The target was Killer protein, from Betaproteobacteria.

Target sequence: MVKTFRHKGLQKFFESGSLAGVQPHHAARLRMQLAALDTAQEIEDMSIPGFRLHPLKGREKGRWSIWVNGSWRLTFEFRDGDAYVLDYEDYH

Starting nanobody (numbered sequentially, not by an antibody scheme): QVQLQESGGGLVQPGGSLRLSCAASGRLEGVLWGSWFRQAPGKEREFVATARISTGKTFYADSVQGRFTVSRDNAKNTVYLQMNSLKPEDTAVYYCAISKQIAPDRYKYYWGQGTQVTVSS

Backbone model:
Amino acid sequence: MVKTFRHKGLQKFFESGSLAGVQPHHAARLRMQLAALDTAQEIEDMSIPGFRLHPLKGREKGRWSIWVNGSWRLTFEFRDGDAYVLDYEDYH
Amino acid sequence: QVQLQESGGGLVQPGGSLRLSCAASGRLEGVLWGSWFRQAPGKEREFVATARISTGKTFYADSVQGRFTVSRDNAKNTVYLQMNSLKPEDTAVYYCAISKQIAPDRYKYYWGQGTQVTVSS
Repeated sequence: MVKTFRHKGLQKFFESGSLAGVQPHHAARLRMQLAALDTAQEIEDMSIPGFRLHPLKGREKGRWSIWVNGSWRLTFEFRDGDAYVLDYEDYH
Repeated sequence: QVQLQESGGGLVQPGGSLRLSCAASGRLEGVLWGSWFRQAPGKEREFVATARISTGKTFYADSVQGRFTVSRDNAKNTVYLQMNSLKPEDTAVYYCAISKQIAPDRYKYYWGQGTQVTVSS
């Protein structure tokens, strides 16, 4: 289950569907990615083709990344079937 | 190595139906998801539907929800896409893709060559 957010706009999008804090053309992609993450029981459930699931290193060790579009990423910690500290970042 | 072969594409009138098949062969240990993507001329490749091989759990793009059904037959190593109520905007090359776990935190993705679907009156 999705539990906590670093990104407030993403949190509002997840909780209410508000587009105020996310790129509007990402909405359909984010909705599917968040639905997958909210129902994931193991990290492999996020390995859908096109998501480019991979672990982060260095200062972000312990976090995972999936690709949204362009330079945008959705990042999170995942443990015991729950996702924490979700962020939505432009990695250009 | 994994090879994917799509079949079942063709020309169909609006409102019609098609069933696509994706047969997988090669080293299939660790396959996780079987997915469908499509690419129309001049557009980026977009997600259509996916099925979790072990459980049959599915996700769909909003544009196909309620019209398309993804499924799998694990005995035949095949993923299907049943497409109903087809519209001209569904015209695209449809690609099968799979994800495979190759190490505890490492995944590899394989793509088919694609099959053409054309919806035209």

Structures and binding outcomes alike were computed predictions, not measurements.

The first mutant combined Q101E and Y107W in CDR3 of the starting design, the initial reference. Q101 had hydrogen-bonded to target E44, and Y107 had packed against target E44, S47 and L53. The predicted effect was neutral. W107 added target W64, but E101 put like charge beside target E44, so gain and loss may have cancelled.

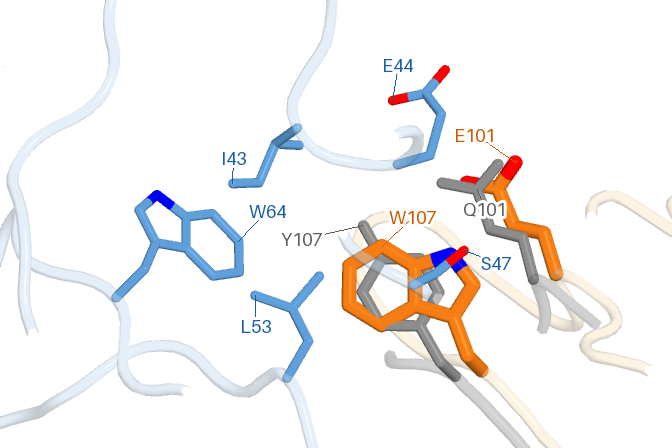
Q101E and Y107W near target E44, S47, L53 and W64, with old side chains gray, new ones orange and the target blue. Dashes in these pictures mark polar contacts in a single prediction; only those that persist from model to model count as bonds in the text.

W33H came with K100V. W33, in CDR1, had bonded to the target's E44 backbone and lain against its D45 and I48; K100, in CDR3, had no stable contact. The mutant was superior by the score and became the reference. H33 bonded to the backbone of both target E44 and D45, and binder K57 gained a salt bridge to that D45. With V100 making no contact, the small polar ring was the likelier cause.

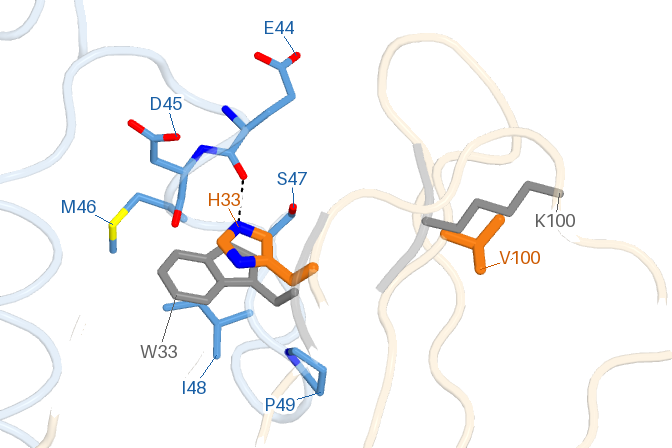
W33H and K100V, with target E44 through P49.

L32V and Y107F altered a CDR1 leucine touching target E44 and a tyrosine touching target S47 and L53. Predicted binding was essentially unchanged. Both replacements kept those contacts, and F107 also reached target E44, suggesting that the tyrosine hydroxyl was dispensable.

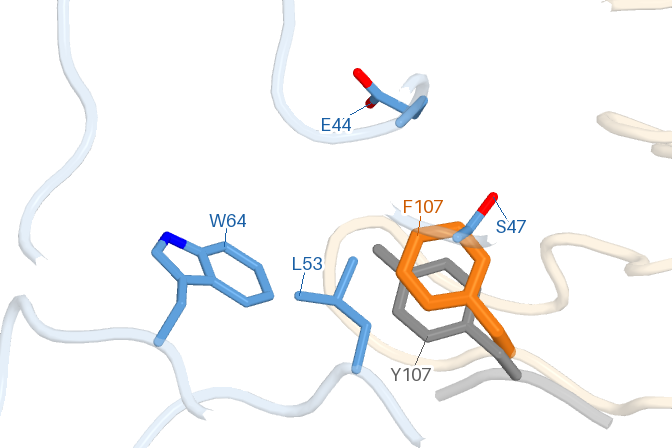
Y107F beside target E44, S47 and L53.

D105E and Y107R changed CDR3 residues resting on target P55 (D105) and S47 and L53 (Y107). The mutant scored level with the reference. E105 formed a salt bridge with target K57, and R107 with target E44. Exposed ion pairs often barely repay the cost of shedding water, and the tyrosine's packing was lost.

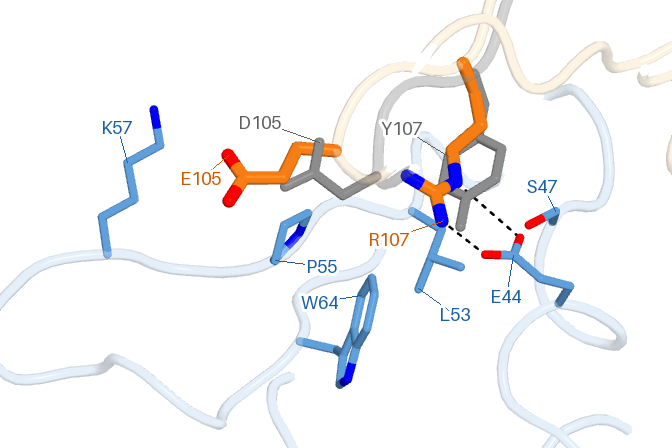
D105E and Y107R with target E44, P55 and K57.

H33F removed the histidine bonded to the target's E44 and D45 backbone, while V100E changed a non-contacting residue. The predicted effect was strongly negative. F33 still packed but could form no side-chain hydrogen bonds, and binder K57 lost its salt bridge. E100 made no contact, though its charge may also have been unwelcome near this acidic patch.

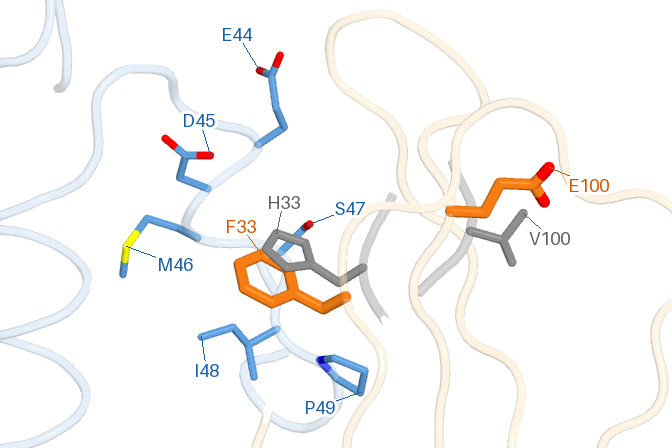
H33F and V100E, with target E44, D45, S47 and I48.

L32F and Y109F replaced the leucine on target E44 and the CDR3 tyrosine on target P49. This mutant was expected to be a much weaker binder. Both contacts survived, and F109 also touched target R52, so the contacts did not explain the drop.

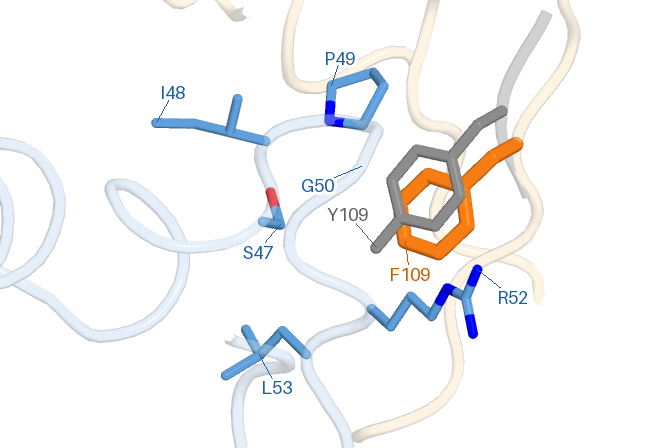
Y109F near target P49 and R52.

G34V changed a non-contacting CDR1 glycine, and Y109D the tyrosine on target P49. The predicted effect was positive, making this the new reference. D109 stayed against the proline and added a hydrogen bond to the target's G50 backbone, a plausible source of the gain. V34 touched no target residue but might have stiffened CDR1.

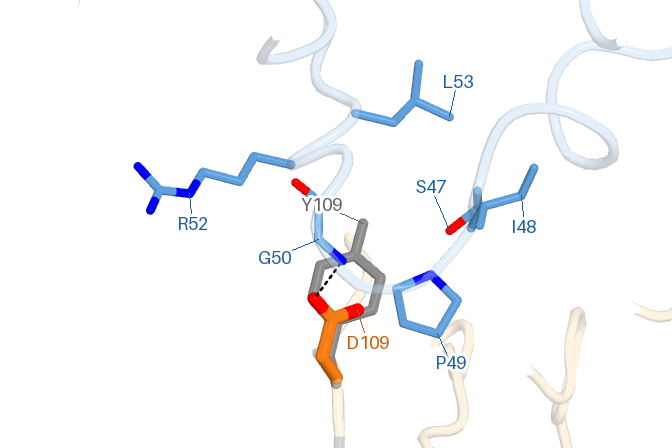
Y109D beside target P49 and G50.

L32G was paired with S99P. L32 had touched target E44, while S99, in CDR3, had bonded to the backbone and side chain of target S47 and packed against I48 and P49. The mutant was far inferior by the score. G32 only grazed target S47, and P99 retained just the P49 contact. Proline cannot donate a hydrogen bond, and glycine may have loosened CDR1.

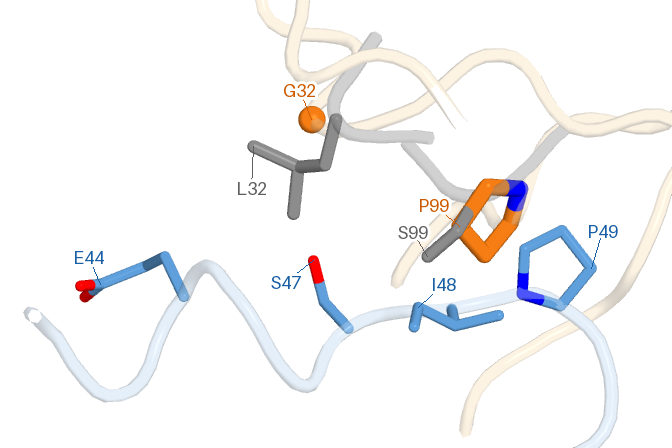
L32G and S99P with target E44, S47, I48 and P49.

L32N again replaced the leucine on target E44, and I53V shortened a non-contacting CDR2 residue. Expected to be a stronger binder, this mutant took over as the reference. N32 hydrogen-bonded to the target's E44 backbone and to S47, and binder H33 regained a bond to that backbone. V53 made no contact, so the amide's fit to this polar surface probably mattered more.

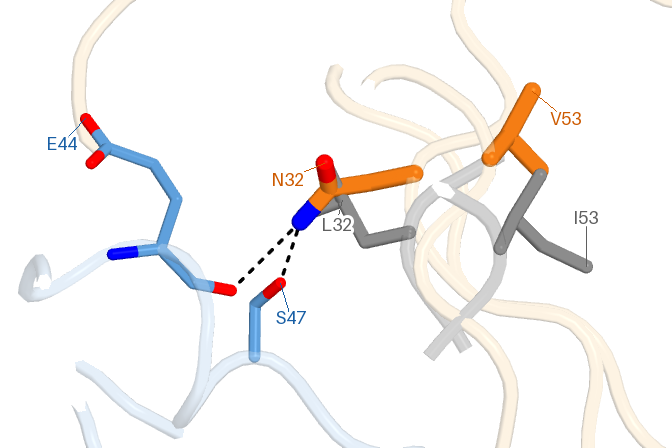
L32N and I53V, with target E44 and S47.

S35G, in CDR1, and D109Y changed two residues on target P49, the aspartate also bonded to the target's G50 backbone. By the score, the mutant was greatly inferior. G35 lost contact, and Y109 packed against target P49 and R52 without the backbone bond. Either loss could have weakened the hold on this loop.

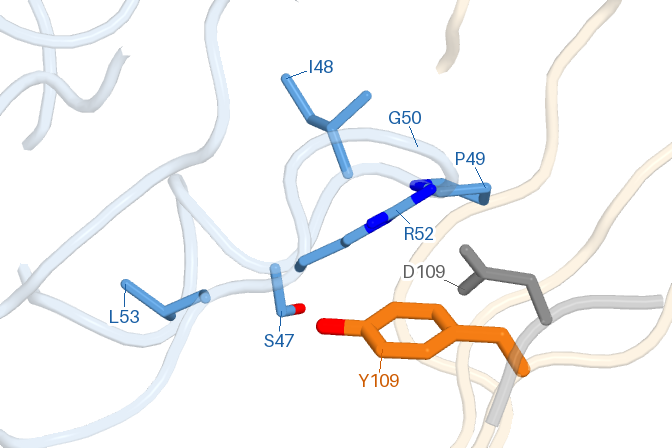
D109Y near target P49, G50 and R52.

H33W replaced the histidine bonded to the target's E44 and D45 backbone, and K108E reversed a non-contacting CDR3 charge. The predicted effect was sharply negative. W33 kept only the D45 bond, and binder F47 and K57 lost packing contacts. The larger ring may have fitted poorly, though E108, still without contacts, could have contributed through its charge.

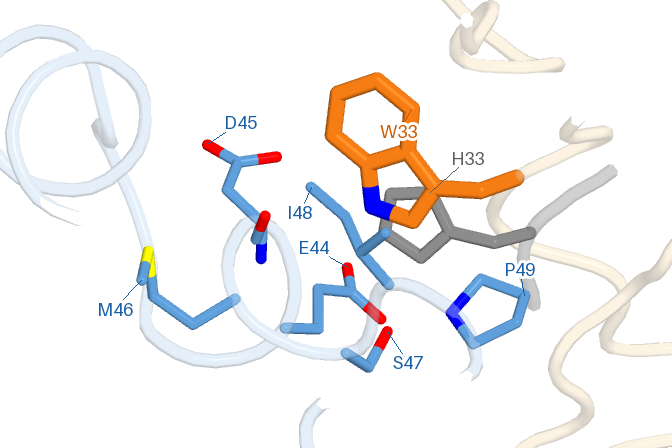
H33W against target E44, D45, S47 and I48.

I98L and D105E altered CDR3 residues that brushed target P49 and rested on target P55, respectively. The prediction hardly moved. L98 remained marginal and E105 added target W64, suggesting that these peripheral positions tolerated conservative substitutions.

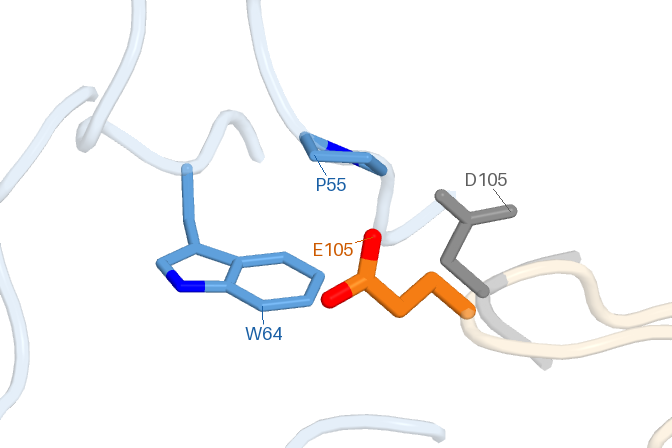
D105E with target P55 and W64.

I98Y and S99Y replaced the isoleucine grazing target P49 and the serine that touched it while bonding to the target's S47 backbone. A much weaker binder was predicted. Y98 remained marginal, Y99 packed without the serine's bond, and binder N32 and H33 each lost a hydrogen bond. The added bulk probably disturbed CDR1's seating.

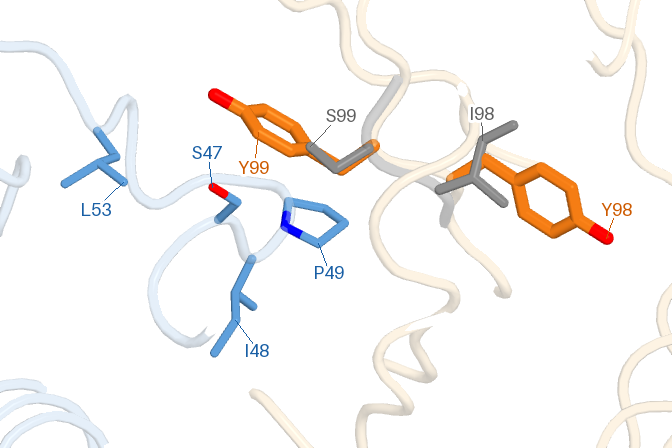
I98Y and S99Y beside target S47 and P49.

R52Y removed a CDR2 arginine salt-bridged to target E42 and D45, while S99T enlarged the serine bonded to the target's S47 backbone. The mutant was markedly inferior by the score. Y52 merely packed against target D45, whereas T99 kept the serine's bond, pointing to the lost charge pairing as the likelier cause.

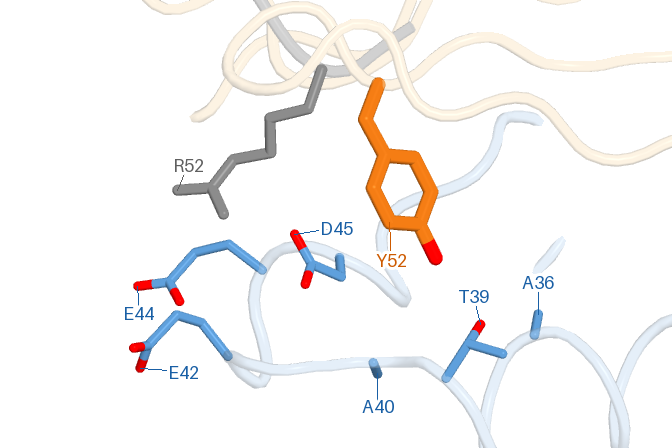
R52Y near target E42 and D45.

A97R and S99F changed two small CDR3 residues on target P49, the serine also bonded to the target's S47 backbone. The predicted effect was heavily negative. No reliable binding arrangement emerged, so new contacts could not be assigned; two large side chains may simply have left the proline no room.

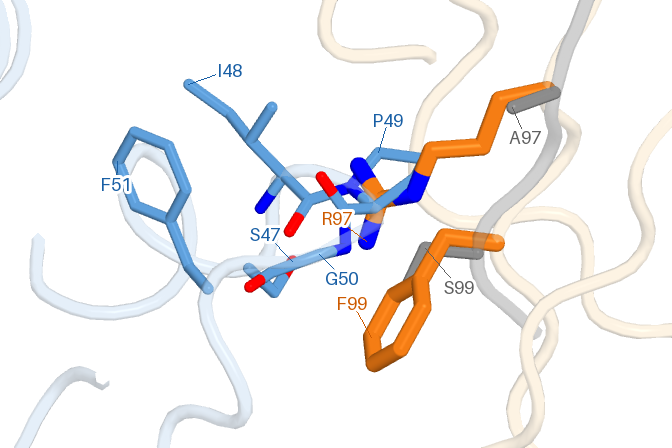
A97R and S99F laid onto the reference's pose, with target S47 through F51.

N32L and H33W restored the starting residues in place of two that bonded to the target's E44 backbone and, between them, its D45 backbone and S47. This mutant was expected to be a weaker binder. L32 only packed, and W33 bonded to the target's E44 backbone alone, supporting the inference that the smaller polar pair suited this site.

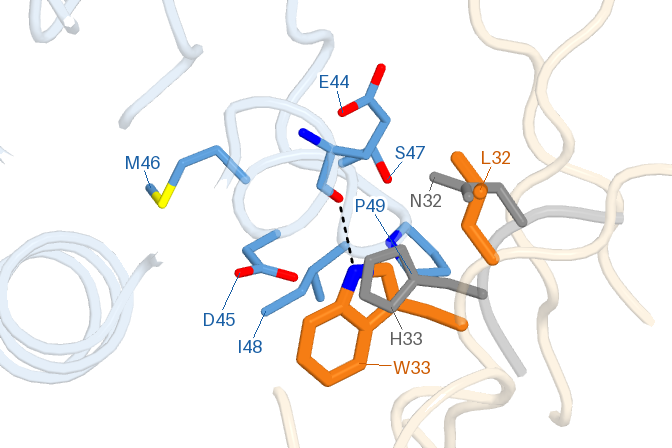
N32L and H33W with target E44, D45 and S47.

The best design carried L32N, W33H, G34V, I53V, K100V and Y109D. It was far superior to the start by the score, with a confidently predicted interface.

Final sequence: QVQLQESGGGLVQPGGSLRLSCAASGRLEGVNHVSWFRQAPGKEREFVATARVSTGKTFYADSVQGRFTVSRDNAKNTVYLQMNSLKPEDTAVYYCAISVQIAPDRYKDYWGQGTQVTVSS

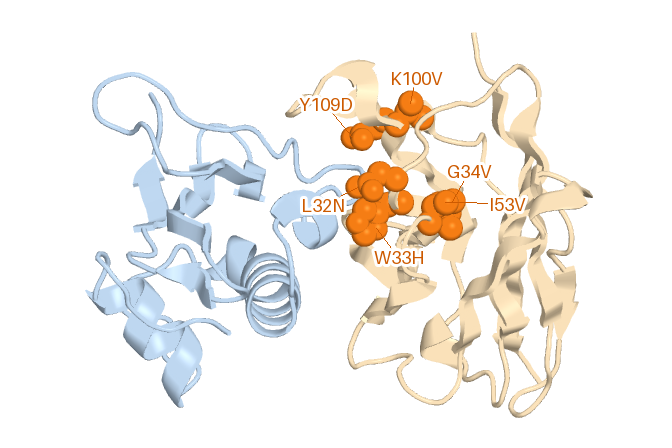
The whole final complex, with the target pale blue, the binder pale orange and side chains differing from the start as orange spheres.

The predictions favored a binder that met the target's E42–G50 stretch with compact polar side chains, although paired substitutions left individual credit uncertain. Binder N32, H33 and S99 supplied hydrogen bonds to target E44, D45 and S47, largely through the target's backbone, and binder D109 did so at target G50. Positive charge at binder R52 and K57 matched target E42 and D45. Target P49 was cradled by the binder's small S35, A97 and S99 and aromatic F37 and W111, while binder F47 and F59, never varied, covered the target helix around M32. Binder positions 105 and 107 were tolerant. The predictions argued against bulk at binder 97 or 99, proline at 99, larger rings at 33, aromatics at 109, and giving up the arginine at 52.